The target is Plasmid stabilization protein from Novosphingobium.

Target sequence: MGMTGSEPDVWTIIRKPKAIDDLAAIWLYLAEHGDDLADRWIDRIDEGVGRLAEYPKAGAGRAILADDLRVWPVPPYLILYRLDESARIVDILRIVDGRRDVGKLLT

Starting nanobody binder, numbered sequentially along its chain: QVQLVETGGGLVQPGGSLRLSCTASGFFFAFSRMNWVRQAPGKGLEWLSGIRGILGNTYYADSVKGRFTISRDNAKNTLYLQMNSLQPDDTAVYFCAKSRPGGKAGEGDISGLAYWGQGTQVTVSS

Structure prediction before any mutation:
């Protein structure tokens, strides 16, 4: 087992309960305009979340909102997350409409 | 990194029943459109059934309608296929598959399935 030629693996995404609740609310809102539309948006958001496994530091702007918080956009939505670098985990905390006051959501 | 792992395959006699499970990770399972597909020996892929996420609408190919039931447990990130009245021509490898982003569950279109499990063997014989 001495060979070290393996590439580093992607990070593990953890989808926290509040993010799941946020996504349910987004789905319900969009479904007023069609279930297929709502499903497509959920897929787009989840695809954006999944990219953080390969690019965990892609999000920026954390200093404005809270320590260790990062923001990754899937417009008009924002994915709020944090990193656990020692465990190589991306914690998906919230998924919010970017036109809302994000600071209030963290308080 | 989407992962889908099927279990529950095996040998069963004609007229018997089996329940397949598919454990999912790496995506928001509760909102995803999920499917079962099979491949019989020497044949192409056959879409069998699909289920939507939140609303849970279910869809079936004519070949299995009335005998197979798709269901999901979103709390366990698990998709199920209950197969009843199995016959020898149900012998196949059964795959769990997630629909392509933006695709529709239950439309019978194999090309709309982006992520696949490794499959589980079901054999129906005396």
């Amino acid at each position: 087992m001495g060979m070290t030629g393996s590439e580093p693996d992607v990070w593990t995404i953890i989808r926290k309960p509040k993010a799941i609740d946020d996504l349910a609310a987004i789905w319900l809102y969009l479904a007023e305009h069609g279930d297929d539309l709502a499903d497509r948006w959920i897929d787009r958001i989840d695809e954006g979340v999944g990219r953080l496994a390969e690019y965990p530091k892609a999000g920026a702007g954390r200093a404005i909102l809270a320590d260790d918080l990062r923001v990754w956009p899937v417009p008009p939505y924002l994915i709020l997350y944090r990193l656990d670098e020692s465990a190589r985990i991306v914690d998906i905390l919230r998924i919010v409409d970017g036109r809302r006051d994000v600071g209030k959501l963290l308080t | 990194q989407v992962q889908l792992v099927e279990t529950g395959g095996g040998l069963v006699q004609p007229g018997g029943s089996l329940r397949l499970s598919c454990t999912a990770s790496g995506f928001f399972f509760a909102f995803s459109r999920m499917n079962w597909v099979r491949q019989a020996p020497g044949k192409g892929l056959e879409w069998l059934s699909g289920i939507r996420g939140i609303l849970g609408n279910t869809y079936y190919a004519d070949s299995v309608k009335g005998r197979f039931t798709i269901s999901r447990d979103n709390a366990k990130n698990t998709l199920y296929l209950q197969m009843n009245s199995l016959q020898p021509d149900d012998t196949a490898v059964y795959f769990c598959a997630k629909s392509r982003p933006g695709g529709k569950a239950g439309e019978g279109d194999i090309s709309g399935l982006a992520y696949w499990g490794q499959g589980t063997q079901v054999t129906v014989s005396s």

All structures and outcomes here come from computational predictions of the binding interface, not from measurements.

## Variant 1

What does G26->A + F27->L do in the binder's CDR1 loop? It ranks worse, so the starting design remains the template, the design that receives each change. G26's backbone hydrogen-bonds to target R15, while F27 only grazes target R15 and D46. The variant cannot be placed reliably, and neither change can be singled out.

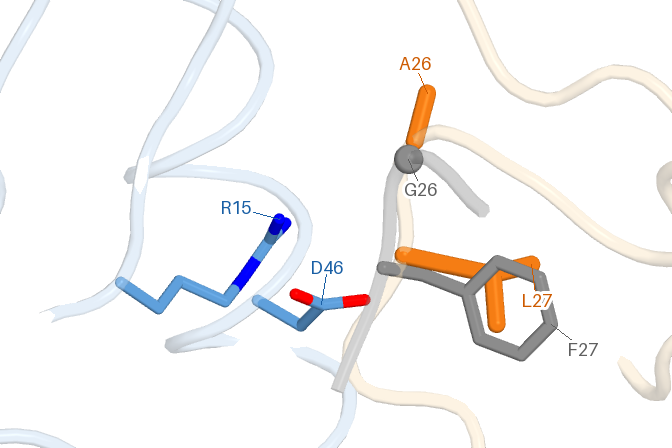
G26->A + F27->L near target R15 and D46, with old side chains gray, new ones orange and target residues blue. Each close-up shows one of several predicted models, with close polar atoms joined by dashes; the text goes by what most predictions agree on, which may be fewer bonds.

## Variant 2

How does R52->N in CDR2 fare? It ranks worse. Arginine forms salt bridges with target D36 and D39 and hydrogen-bonds to the backbone of target D35. The new placement is uncertain, but short, neutral asparagine probably suits this acidic patch less well.

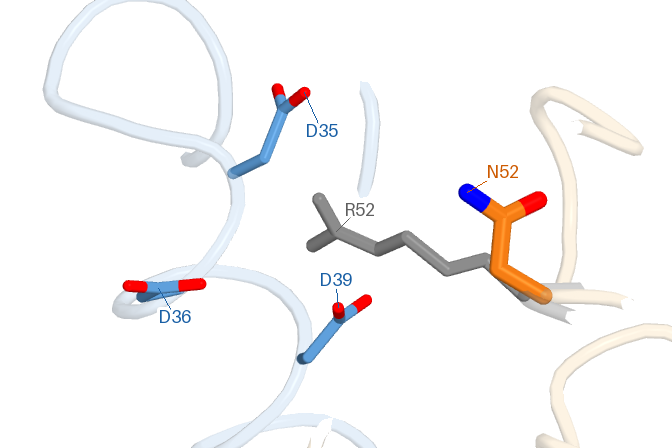
R52->N beside target D35, D36 and D39.

## Variant 3

What about L55->G + K104->E, in CDR2 and CDR3? The pair ranks worse. L55 rests against target W27 and D35, whereas K104 has no lasting contact. Losing leucine's side chain may be the cost, though the changes come together and yield no dependable pose.

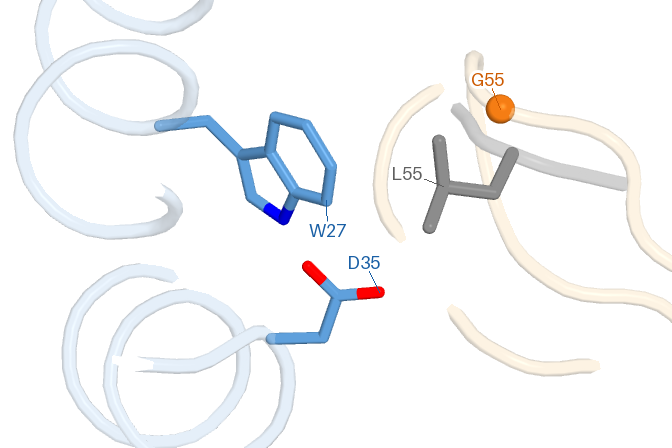
L55->G with target W27 and D35.

## Variant 4

What follows from I54->M in CDR2? The variant ranks better and becomes the template. Both side chains lie against target W27, and binder R33 now also presses against target D39. Flexible, unbranched methionine may fit the tryptophan ring more comfortably.

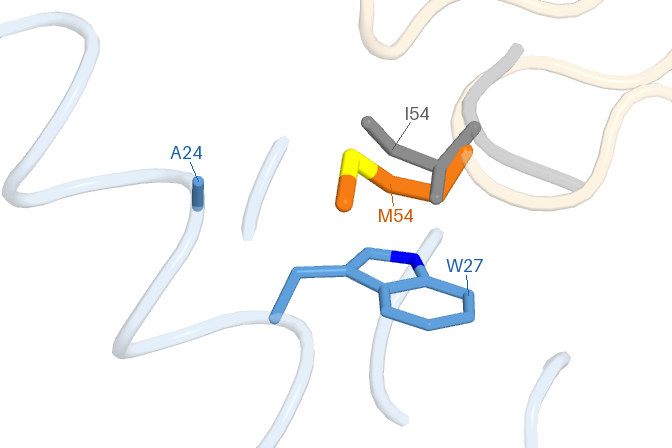
I54->M near target A24 and W27.

## Variant 5

Where does F31->Y in CDR1 rank? Far worse than the template. F31 sits against target I20, L23, A24 and I42, all nonpolar. Tyrosine's hydroxyl would probably lack a hydrogen-bond partner there, although the predicted complex is too uncertain to show this.

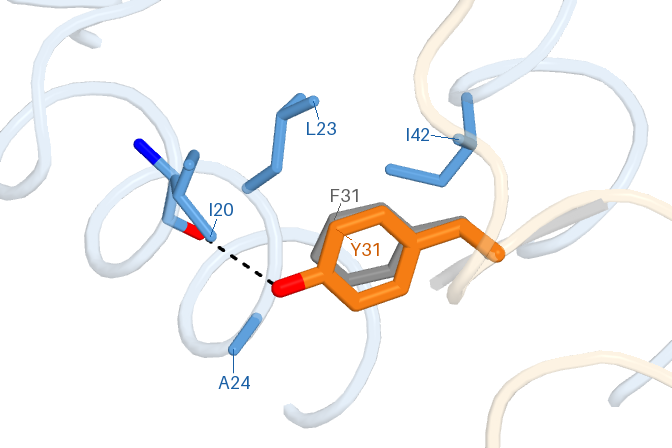
F31->Y among target I20, L23, A24 and I42.

## Variant 6

How does R33->Y in CDR1 compare? It ranks about the same and is not kept. Arginine touches target D39 and forms a salt bridge with it, while tyrosine finds no steady partner. That bridge apparently adds little.

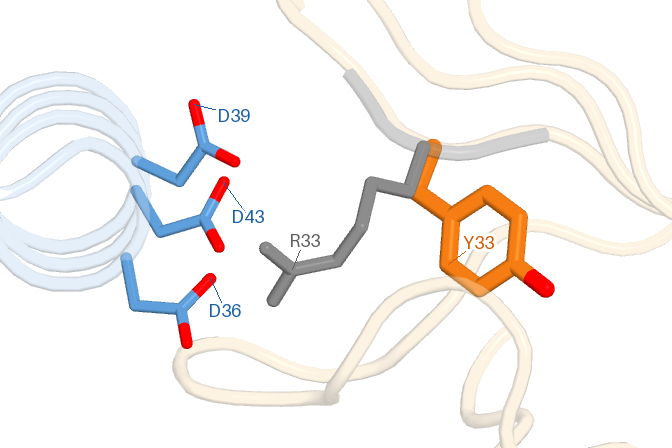
R33->Y with target D36, D39 and D43.

## Variant 7

What happens with F28->Y in CDR1? The design ranks far worse. F28 nestles among target R15, I20, L23, D46, V49 and I95, with a backbone hydrogen bond to D46. No reliable arrangement emerges for the variant; a hydroxyl may be costly to bury in this largely nonpolar pocket.

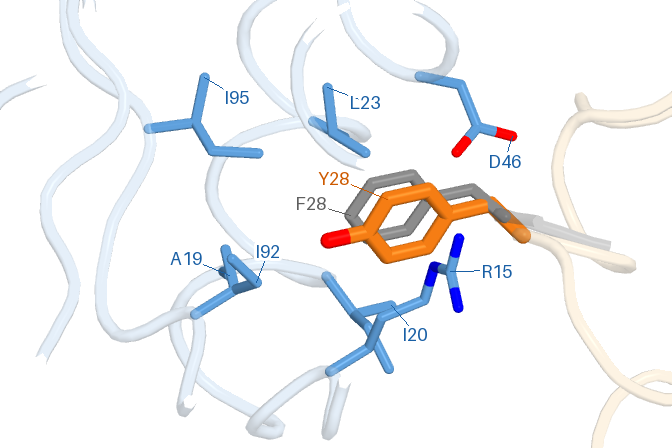
F28->Y among target R15, I20, L23, D46 and I95.

## Variant 8

And R33->A? The ranking is essentially unchanged, and the template stays. Alanine gives up both the packing and the salt bridge with target D39. Since small alanine and bulky tyrosine are both tolerated, this position seems to carry little of the interface.

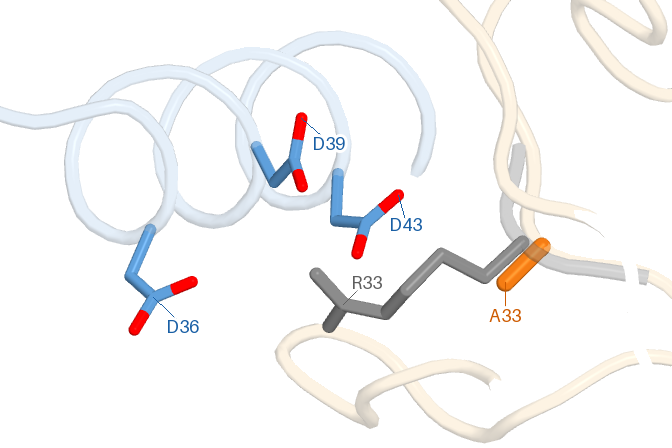
R33->A near target D36, D39 and D43.

## Variant 9

What does G26->K do? It ranks far worse. Glycine hydrogen-bonds to target R15 through its backbone, and with lysine the binder's position becomes uncertain. Repulsion from R15 could be responsible, or the loop may need a shape that glycine adopts most easily.

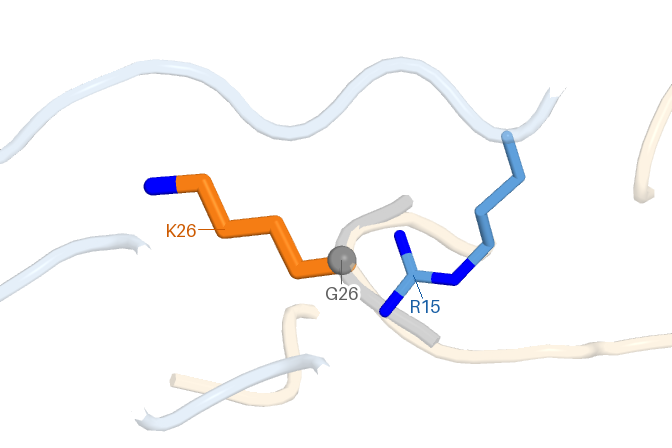
G26->K beside target R15.

## Variant 10

How does F31->A + M54->Y fare? This combination ranks worse. In the template, F31 covers target I20, L23, A24 and I42, and M54 meets target W27; the new contacts are unclear. Alanine probably leaves the nonpolar patch uncovered, but the tyrosine may also contribute.

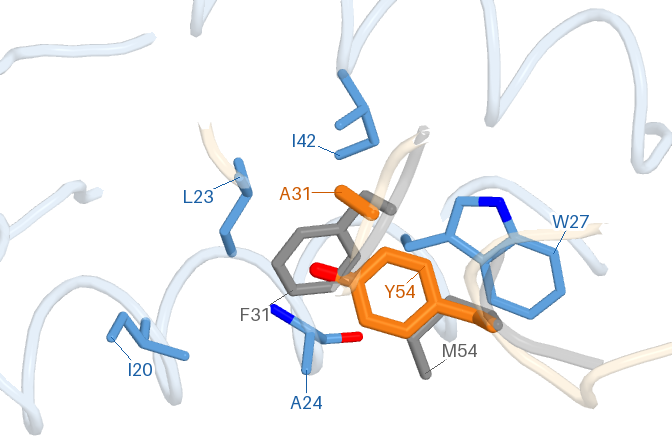
F31->A + M54->Y with target I20, L23, A24, W27 and I42.

## Variant 11

What comes of F31->M? A worse ranking. Methionine is nonpolar like the target patch around L23 and I42, yet the binder no longer settles convincingly. This suggests that the shape of phenylalanine's flat ring matters as well as its oily character.

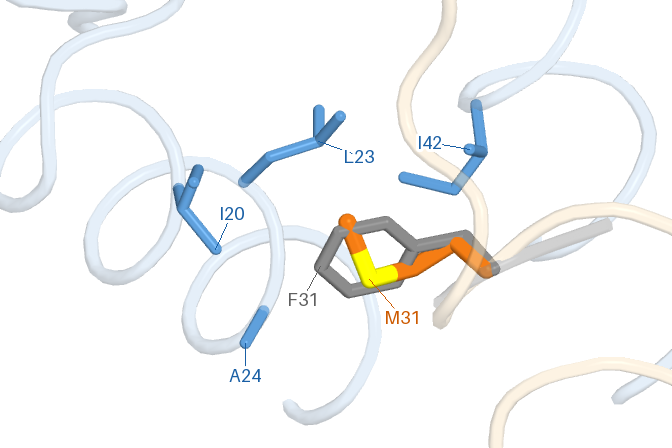
F31->M near target I20, L23, A24 and I42.

## Variant 12

Where does R33->A + L55->G land? It ranks worse. A33 loses target D39, while G55 leaves target D35 and only brushes target W27. Binder R52 also trades its salt bridge with target D36 for one with D35. Because R33->A alone is neutral on this template, losing the leucine is the likely cause.

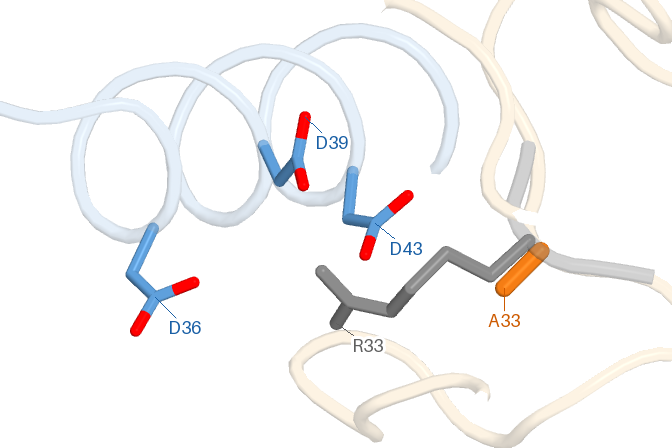
R33->A beside target D36, D39 and D43.

## Variant 13

What about S32->A + L55->K, in CDR1 and CDR2? The pair ranks far better, and both changes enter the template. K55 keeps leucine's contacts with target W27 and D35 and adds a salt bridge to D35. Binder R33 gains a bridge to target D43 but stops packing against target D39. Lysine's hydrocarbon stem and charged tip plausibly suit a ring beside an acid. Position 32 has no steady contact before or after, though an indirect contribution remains possible.

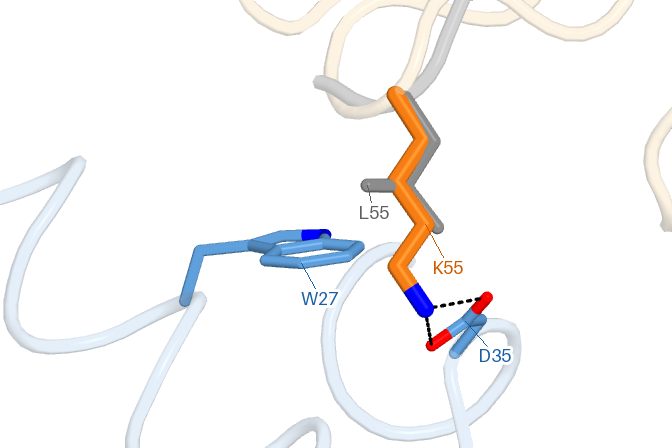
L55->K with target W27 and D35.

## Variant 14

How does G26->W + P101->N, in CDR1 and CDR3, compare? It ranks worse. W26 preserves the backbone hydrogen bond to target R15. Proline lies against target D43 and E47, whereas asparagine merely skims target R40 and D43. Binder R33 loses its bridge to target D43, and binder M54 gains contact with target A24. The looser CDR3 contact may explain the drop, but neither change is tested alone.

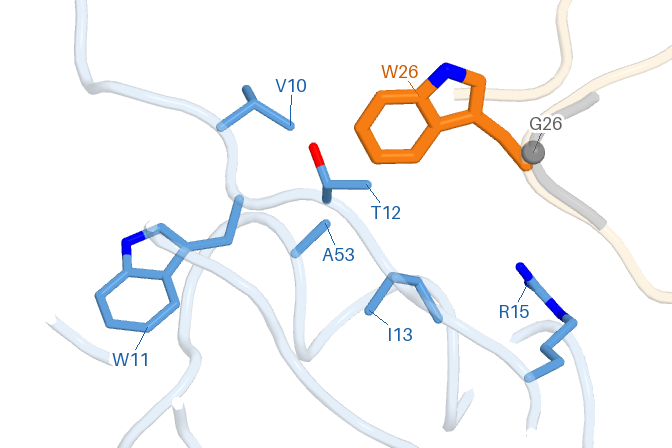
G26->W near target V10, W11, T12, I13 and R15.

## Variant 15

What follows from K55->R + G103->A, in CDR2 and CDR3? The variant ranks better and is the new template. Like lysine, R55 lies against target W27 and D35 and forms a salt bridge with D35. Position 103 has no lasting contact either way, so the contacts do not explain the gain.

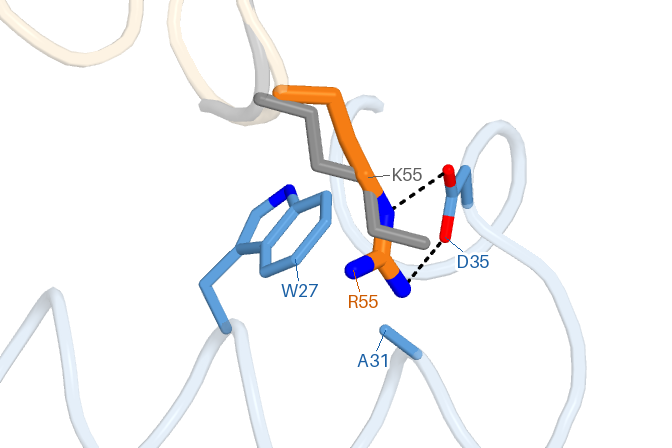
K55->R beside target W27, A31 and D35.

## Variant 16

What does M54->D do? It ranks far worse. Aspartate still touches target W27 but brings a negative charge close to target D35 and D39, which probably repel it. Binder F31 also loses target I20, and binder R52 loses its hydrogen bond to the backbone of target D35.

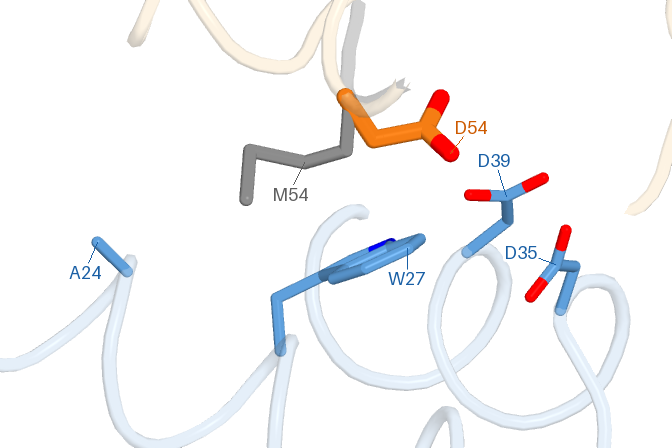
M54->D with target A24, W27, D35 and D39.

## Variant 17

How does F28->N + R52->Y fare? The ranking is far worse. The changes remove both the ring in the pocket around target I20 and I95 and the charge that pairs with target D36 and D39. Either loss could matter, and the variant has no trustworthy pose.

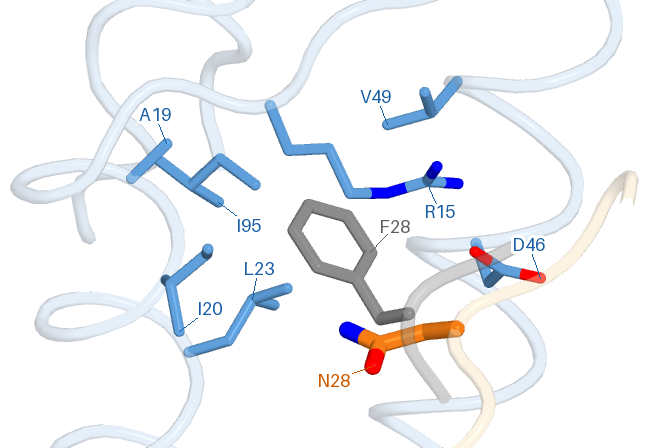
F28->N among target R15, I20, L23, D46, V49 and I95.

## Variant 18

What happens with F27->E + F28->E? Together they rank far worse. F27 is peripheral, but F28 occupies the largely nonpolar pocket. The new placement is unreliable; glutamate there would presumably bury a charge, and both new acids could be repelled by target D46.

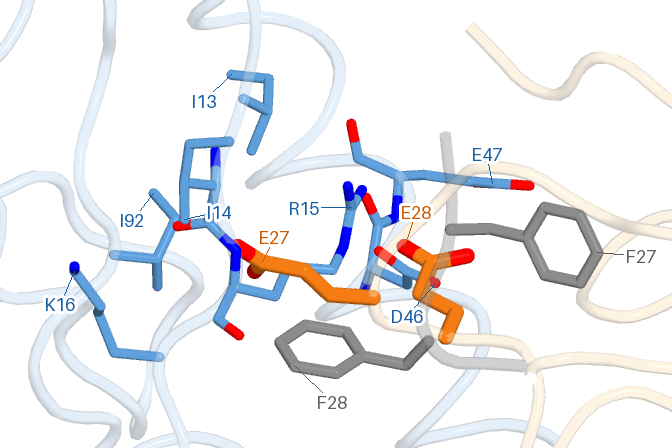
F27->E + F28->E laid onto the template's pose, near target R15, K16, D46 and E47.

## Variant 19

Where does F28->Y rank on the current template? It ranks worse, a smaller drop than in variant 7, and is not kept. This time tyrosine retains phenylalanine's pocket contacts and the backbone hydrogen bond to target D46. The contacts alone do not explain the loss, though a cost of burying the hydroxyl would fit both results.

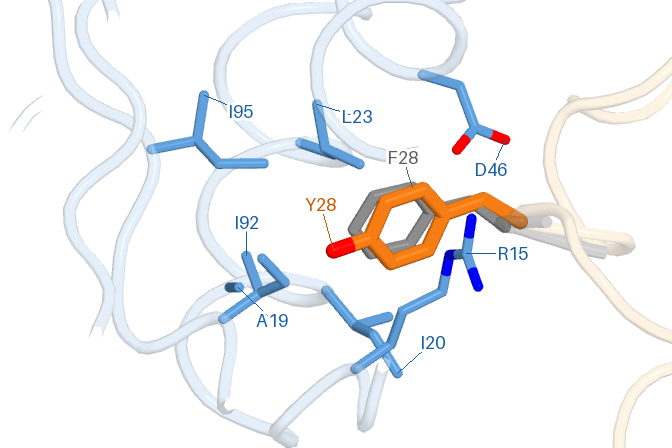
F28->Y with target R15, I20, L23, D46 and I95.

## The resulting design

The best design is variant 15. It carries S32->A + I54->M + L55->R + G103->A relative to the start, ranks far better than the start, and has a confidently predicted interface.

Final sequence: QVQLVETGGGLVQPGGSLRLSCTASGFFFAFARMNWVRQAPGKGLEWLSGIRGMRGNTYYADSVKGRFTISRDNAKNTLYLQMNSLQPDDTAVYFCAKSRPGAKAGEGDISGLAYWGQGTQVTVSS

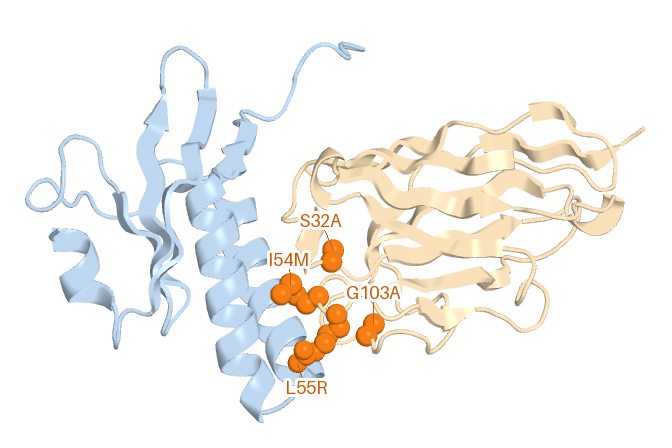
The whole final complex, with the target pale blue, the binder pale orange and side chains that differ from the start as orange spheres.

## What this target wants

The predictions favor phenylalanine at binder positions 28 and 31, against the nonpolar surface around target I20 and L23. Every variant replacing either ranks worse, even with closely related tyrosine.

In CDR2, they favor nonpolar contact with target W27 and positive charge toward target D35, D36 and D39: arginine at binder position 52, methionine at 54, and arginine or lysine at 55. The gains at 55 come alongside alanines at 32 and 103, so the credit cannot be separated. Binder G26 and P101 are worth keeping, with weaker evidence for P101, while position 33 tolerates alanine or tyrosine despite losing a salt bridge.

The predictions argue against polar or smaller side chains at binder positions 28 and 31, lysine at 26, losing the charge at 52, glycine at 55, and an acid at 54 beside the target's own acidic patch.